# Fitting a Nanobody to a Bacterial RidA Protein

The nanobody studied here covers a patch of a bacterial RidA family protein made mostly of loops, with a helix alongside. This surface offers aromatic rings to pack against, backbone groups for hydrogen bonding and several charged side chains.

Target sequence: MINRISTPFSYSSAVVAGDSVFLGLHRGFGQSFTEQIHNTFSHLKETLNQLDIPLGNVVKVNVYLKHIKDLPEMEQVFFEYFEKDKFPARMTSTTDFFDSDCLLMIDGIAYKGLN

Starting nanobody: QVQLVESGGGLVQPGGSLRLSCAASGFKDVFSGNSTSGWFRQAPGQGLEAVAAISGSGGSTYYADSVKGRFTISRDNSKNTLYLQMNSLRAEDTAVYYCAASELPGSINAKYYAYWGQGTLVTVSS

Here is the predicted structure of the unmutated complex.
């Protein structure tokens, strides 16, 4: 069974395929990296809440950074949102964004199945 | 085809309130998901300003500094409608207000908004 959180654009916010949830790119509002990353997690948590999935069920993330200098802060913020022994697998890279004000985006995979 | 239609503008005295509505049609869930929707305004002789924006999931909001604490953006996805509650209105809030939707999450730059309403005039005057 495949279910989608649809948009009027050429992508879904999330796709549920069986026990796996594939998350589209998420970014929060803000002028600073600090504002954007915390609001990105707020945005991501609300997407997962629509699917009744806790943030702790995210098993993989990709973090896309505009500037490598923001990596240390990104890593510190992860300790605020994930439990020490339950961090998702993570790939972090740098990239340009179409919106020049964008400093990061996050996508990932969550698991909703029973343990 | 997505269409956005604003309503609720009008003449109001300083200190008053208005609620703007933006009804969407042509797609069931225009204001949901990881996309962004919001309100822009253009005062006479000025450029377009982002007033407020909200993620489709509702987990992130933006407000211009000039409206923080006075305006509230919200949506009702069952009605495919975006709202702007405007309280404590001031003369400088006089503008044409536009509802818009963007495919880019977290953007307040008008050039990345794909769908626009025709605007509704708000006049704040004694």
């Amino acid at each position: 069974m495949i279910n989608r959180i649809s948009t009027p654009f050429s992508y879904s916010s999330a796709v549920v395929a069986g026990d796996s949830v594939f998350l589209g790119l998420h970014r929060g509002f803000g002028q600073s990296f600090t504002e954007q990353i915390h609001n990105t997690f707020s945005h991501l948590k609300e997407t997962l809440n629509q699917l009744d999935i806790p943030l702790g069920n995210v098993v993989k993330v990709n973090v896309y950074l505009k500037h490598i200098k923001d990596l240390p802060e990104m890593e510190q913020v992860f300790f605020e949102y994930f439990e020490k022994d339950k961090f998702p697998a993570r790939m972090t890279s740098t990239t340009d964004f179409f919106d020049s004000d964008c400093l990061l985006m996050i996508d990932g995979i969550a698991y909703k199945g029973l343990n | 085809q997505v269409q956005l239609v604003e309503s609720g503008g009008g003449l109001v005295q300083p200190g008053g309130s208005l609620r703007l509505s933006c009804a969407a049609s042509g797609f069931k869930d225009v204001f949901s998901g990881n996309s962004t929707s919001g309100w822009f305004r253009q005062a006479p002789g000025q450029g377009l300003e982002a007033v407020a924006a909200i993620s489709g999931s509702g987990g992130s909001t933006y407000y211009a500094d000039s409206v923080k604490g006075r305006f509230t953006i919200s949506r009702d996805n069952s009605k495919n409608t975006l709202y702007l509650q405007m309280n404590s209105l001031r003369a400088e809030d006089t503008a044409v207000y536009y509802c818009a939707a963007s495919e880019l999450p977290g953007s307040i730059n008008a050039k990345y908004y794909a769908y626009w309403g025709q605007g509704t005039l708000v006049t704040v005057s004694s």

Numbering runs sequentially along each chain and follows no antibody convention. Of the nanobody's three binding loops, CDR1 lies against target residues S6 to F9, CDR2 meets target F29 and the helix, and CDR3 spans from target F9 to F98 and D99.

Structures and outcomes alike are computed rather than measured, with each effect judged by comparing how modelled interfaces score. Each round makes one swap in the incumbent, the best design so far.

## Round 1: N109->R

N109, in CDR3, has no steady contact with the target. Arginine brings a predicted gain and is carried forward. R109 forms a salt bridge with target D101, so the likely benefit is a longer, positive side chain reaching a carboxylate that asparagine leaves unused.

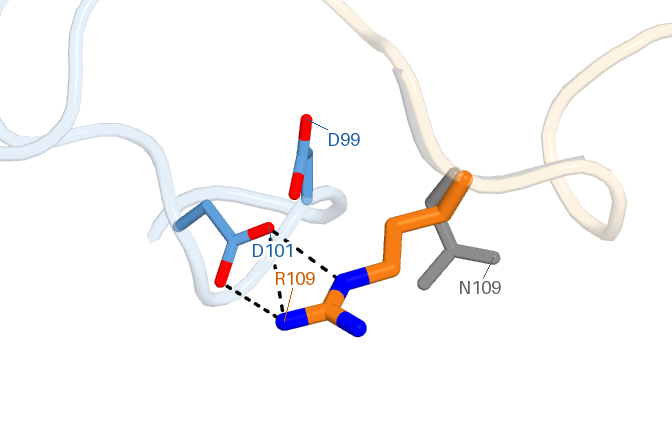
N109->R near target D99 and D101, with the old side chain gray, the new one orange and target residues blue. Each close-up shows one of several predicted models, with close polar atoms joined by dashes; a bond that most other predictions lack is treated as absent in the text.

## Round 2: G59->H

G59, in CDR2, makes a backbone hydrogen bond to target S42. The histidine variant is inferior by the score, so glycine stays. H59 packs against target E46 and hydrogen bonds to it, but the S42 bond disappears. Glycine may permit a close approach or backbone shape that a side chain hinders.

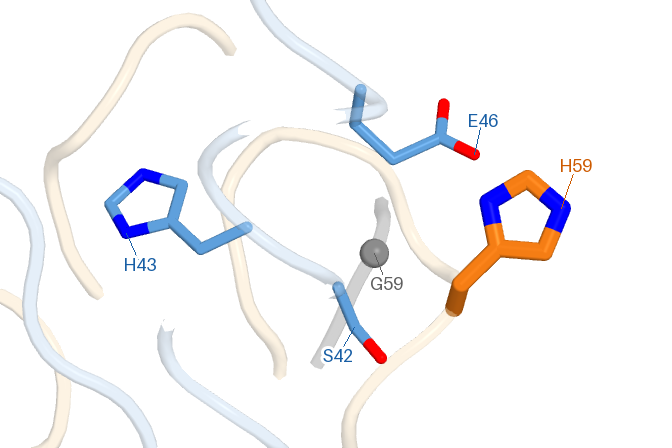
G59->H with target S42, H43 and E46.

## Round 3: G33->T

G33, in CDR1, only grazes target I5, S13 and H43. Threonine is expected to reduce affinity and is dropped. T33 hydrogen bonds to target Q50, and other new bonds form along the helix, but binder F27 loses its packing on target S6, T7 and P8. The added bulk seems to shift the nanobody at a net cost.

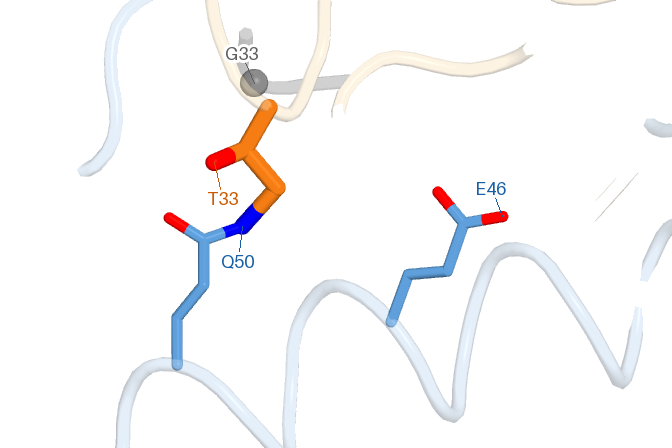
G33->T near target E46 and Q50, with the old binder laid onto the new pose.

## Round 4: F27->S

In the incumbent, F27 of CDR1 rests against target S6, T7 and P8. Serine causes a large predicted loss and is discarded. The variant cannot be placed on the target with confidence. A small polar group probably cannot replace the ring's broad packing surface.

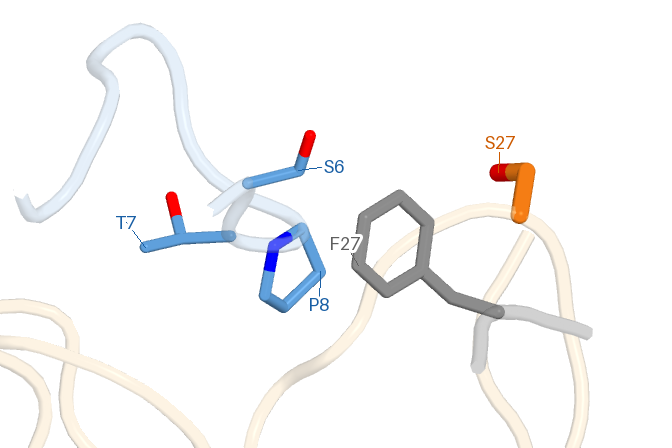
F27->S laid onto the earlier pose, beside target S6, T7 and P8.

## Round 5: F27->T

Threonine now replaces the same ring over target S6, T7 and P8. This swap is predicted to be severely damaging, and F27 stays. Again no reliable binding arrangement emerges, suggesting that one more methyl group than serine is still too little nonpolar surface.

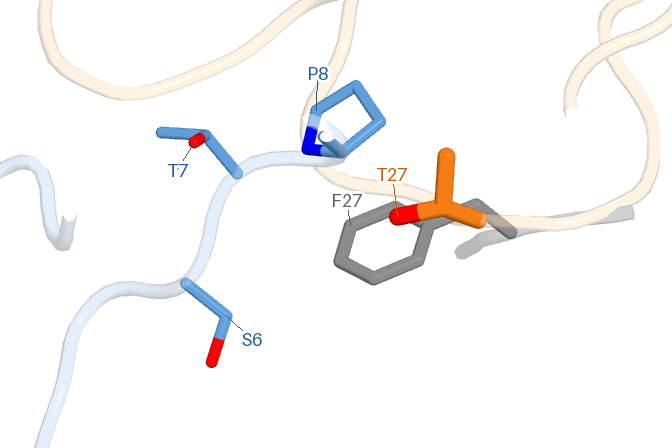
F27->T laid onto the earlier pose, beside target S6, T7 and P8.

## Round 6: F27->I

Isoleucine takes its turn in place of the ring covering target S6, T7 and P8. It is predicted to be tolerated, but does not displace the incumbent. I27 packs only on target P8. Together, the three swaps suggest that a sizeable hydrophobic group against that proline matters more than aromaticity.

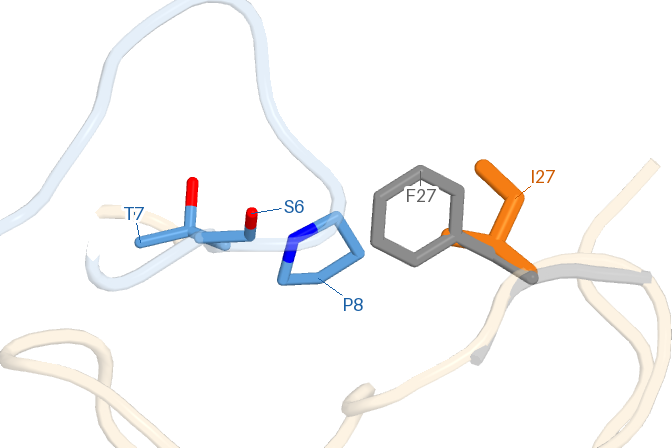
F27->I with target S6, T7 and P8.

## Round 7: S102->T

S102, in CDR3, lightly brushes target F9. Threonine is predicted to be neutral, and serine remains. T102 makes the same marginal contact, so its extra methyl apparently finds nothing useful to cover.

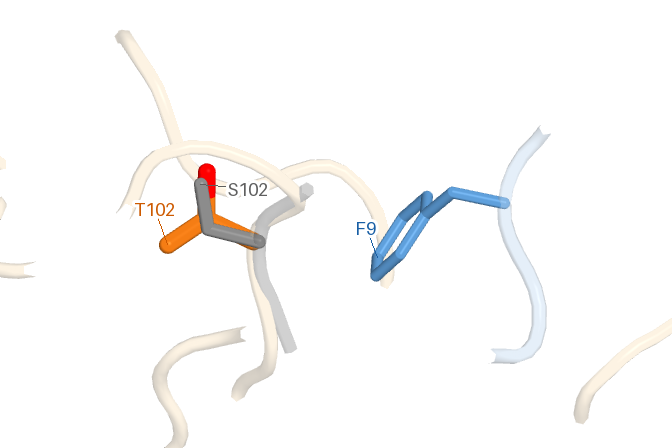
S102->T beside target F9.

## Round 8: S60->F

S60, in CDR2, sits against target F29. Phenylalanine is far inferior by the score and is rejected. No dependable model of the complex results. Pairing two rings can be favorable, but the space between target F29 and the helix may be too tight for another.

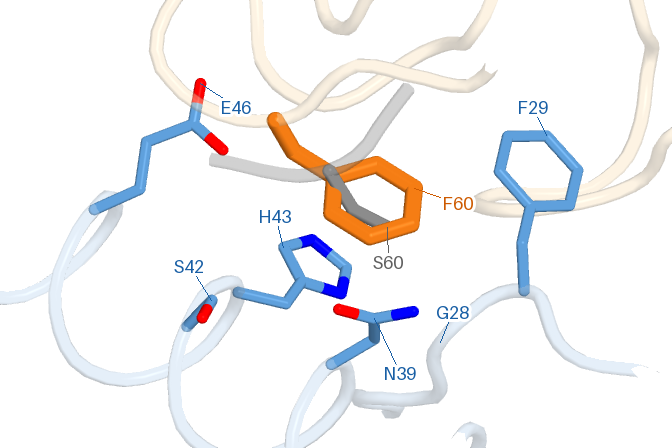
S60->F among target G28, F29, N39, S42, H43 and E46.

## Round 9: L104->F

L104, in CDR3, leans on target F98. Phenylalanine is expected to enhance affinity and joins R109 in the incumbent. F104 keeps the same partner, plausibly with better ring-to-ring packing. Small adjustments elsewhere may contribute: binder P105 gains a backbone hydrogen bond to target R27 while leaving target M105, and binder S55 moves from target H43 to F29.

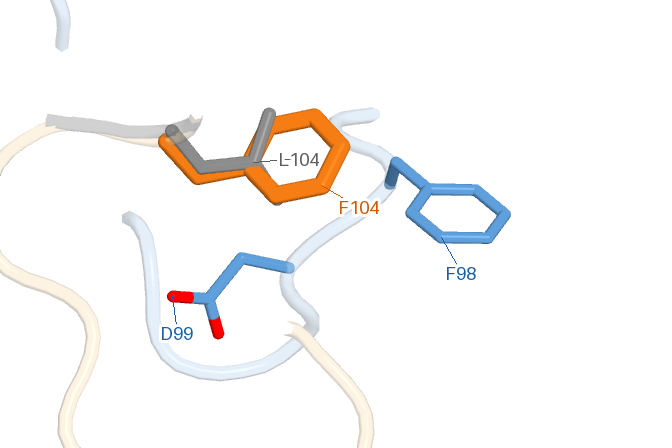
L104->F with target F98 and D99.

## Round 10: D29->N

Binder D29, in CDR1, scarcely reaches target P8. Asparagine is about level by the score and is not adopted. N29 is just as peripheral, which suggests that the negative charge here matters little.

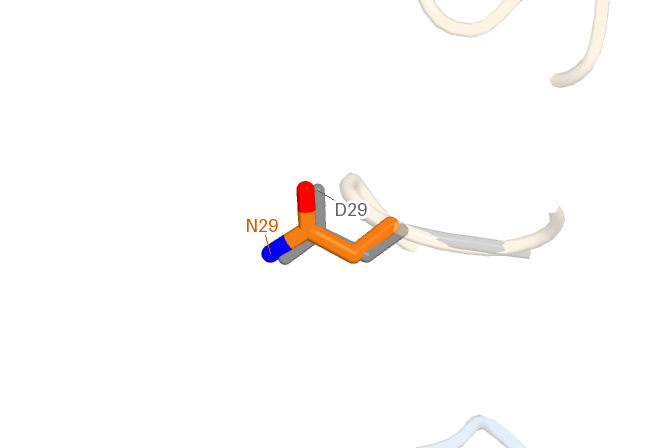
D29->N, with no target residue close enough to draw.

## Round 11: Y115->F

Y115, in CDR3, packs against target P8 and F9 and hydrogen bonds to the P8 backbone. Removing its hydroxyl is predicted to be neutral, leaving the incumbent unchanged. F115 loses the bond but keeps both packing contacts, so the ring probably does most of the work.

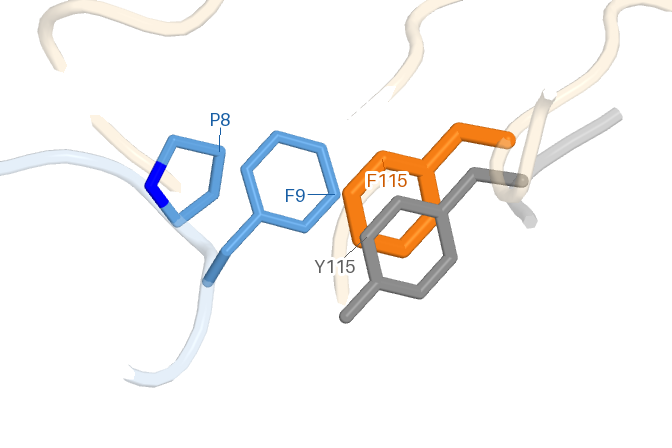
Y115->F with target P8 and F9.

## Round 12: G59->S

In the current incumbent, G59 only skims target E46. Serine gives a predicted loss and is set aside. S59 gains no contact, while binder N34 loses its packing on target H26 and binder S55 on target F29. With both serine and histidine disfavored, this position appears to prefer glycine's compactness or flexibility.

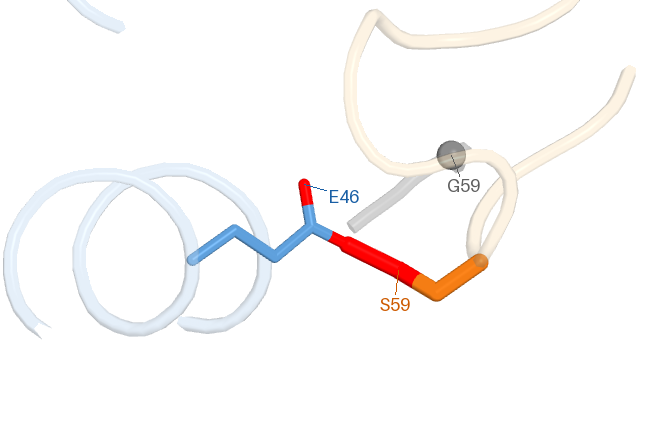
G59->S beside target E46.

## Round 13: S55->V

S55, in CDR2, lies against target F29. Valine is predicted to be beneficial and enters the incumbent. V55 touches both target F29 and H43, whereas serine switches between them from model to model. A branched nonpolar side chain likely fills the gap between the two rings better.

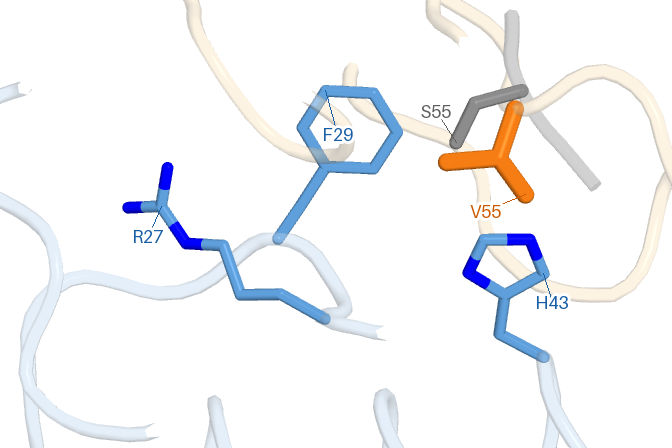
S55->V with target R27, F29 and H43.

## Round 14: E103->P

E103, in CDR3, packs against target F9 and makes a backbone hydrogen bond to target Y11. Proline is predicted to be deleterious, so glutamate stays. P103 keeps both contacts, but binder P105 leaves target L25, and binder Y112 loses its bond to the target S100 backbone. Proline's rigidity may subtly reshape the loop.

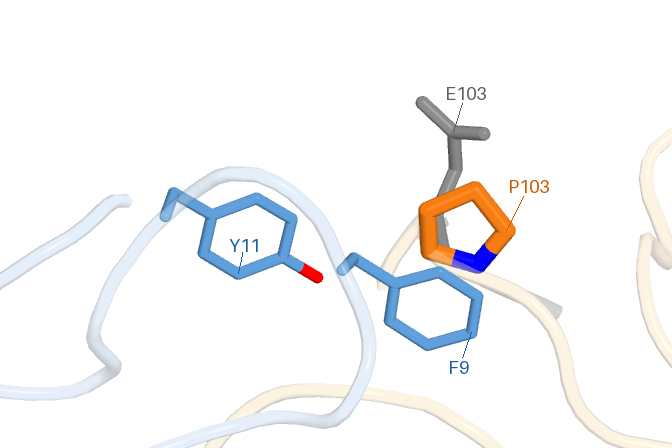
E103->P with target F9 and Y11.

## Round 15: G33->R

Binder G33 now makes glancing contact with target I5, S6, T7, S13 and H43. Arginine is expected to reduce affinity sharply and is rejected. Like threonine, R33 packs and hydrogen bonds with target Q50. Binder N34, however, loses its backbone bond to target S13. Both swaps suggest that a side chain here unseats CDR1, despite new helix contacts.

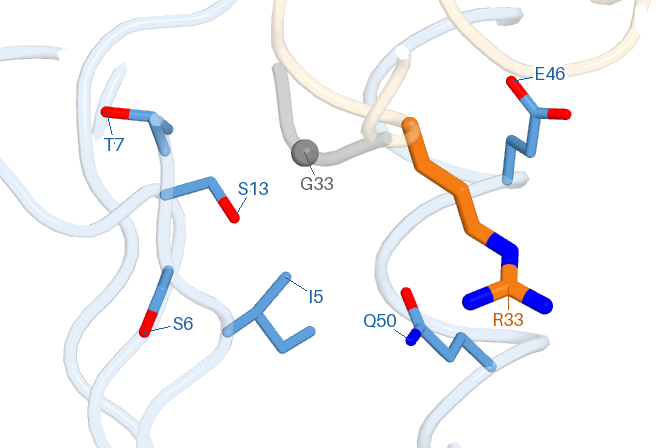
G33->R with target I5, S6, T7, S13, E46 and Q50.

## Round 16: I108->F

I108, in CDR3, is one of several binder residues surrounding target F29. A large predicted loss follows the swap, and isoleucine is retained. The variant's placement is too uncertain to read contacts from. As at binder position 60, a ring may overcrowd this cluster.

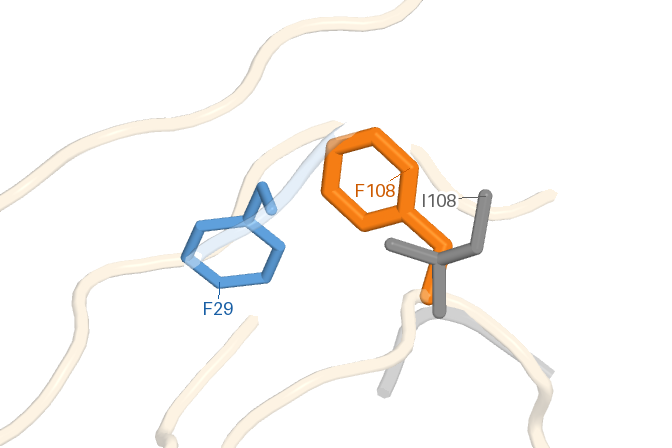
I108->F laid onto the earlier pose, beside target F29.

## Round 17: E103->I

Isoleucine replaces the glutamate that rests on target F9 and bonds through its backbone to target Y11. The variant is far inferior by the score and is not kept. I103 preserves both interactions, and binder A114 adds packing on target F9, so the contacts do not explain the result. Since proline also scores lower, glutamate's charge or polarity may matter.

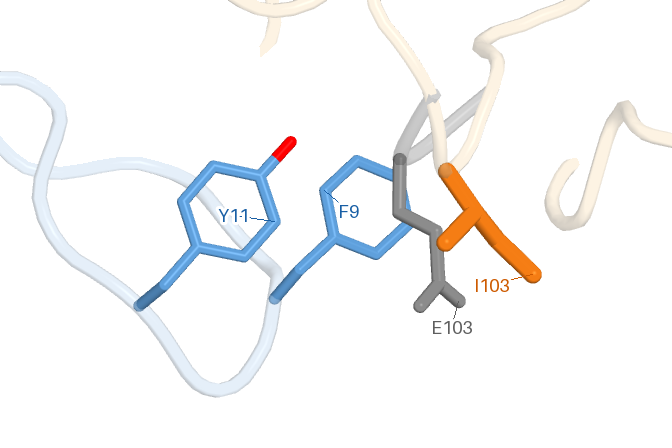
E103->I with target F9 and Y11.

## The resulting design

The best design carries N109->R, L104->F and S55->V. It is far superior to the start by the score, and its interface is predicted with confidence.

Final nanobody: QVQLVESGGGLVQPGGSLRLSCAASGFKDVFSGNSTSGWFRQAPGQGLEAVAAIVGSGGSTYYADSVKGRFTISRDNSKNTLYLQMNSLRAEDTAVYYCAASEFPGSIRAKYYAYWGQGTLVTVSS

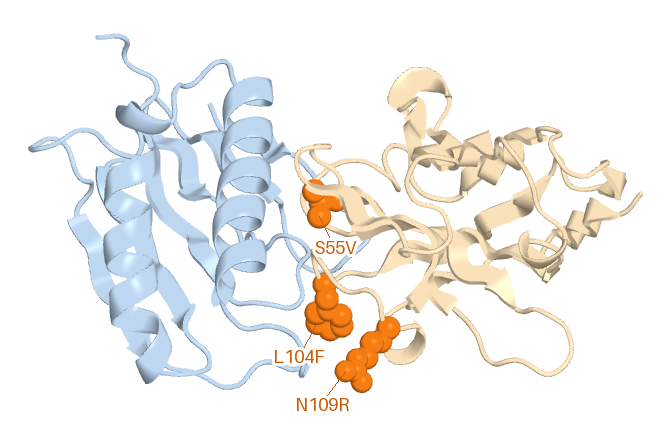
The whole final complex, with the target pale blue, the binder pale orange and side chains that differ from the start as orange spheres.

## What this target wants from a binder

The predictions favor nonpolar packing sized to each site. Target P8 calls for a substantial hydrophobic residue at binder position 27, with serine and threonine strongly disfavored. Target F9 accepts either tyrosine or phenylalanine at binder 115, and target F98 prefers phenylalanine to leucine at binder 104. Around target F29, the models favor binder V55 alongside the existing S60, Y62 and I108, and penalize phenylalanine at 60 or 108.

Among polar residues, they favor arginine at binder 109 facing target D101, and glutamate at binder 103. The modelled interface also retains hydrogen bonds from binder N34, G106, S107 and Y112, though no swap tests these directly.

Finally, the predictions favor keeping glycine at binder positions 33 and 59. Every side chain tried there costs existing contacts and lowers predicted affinity, even when it makes a new hydrogen bond.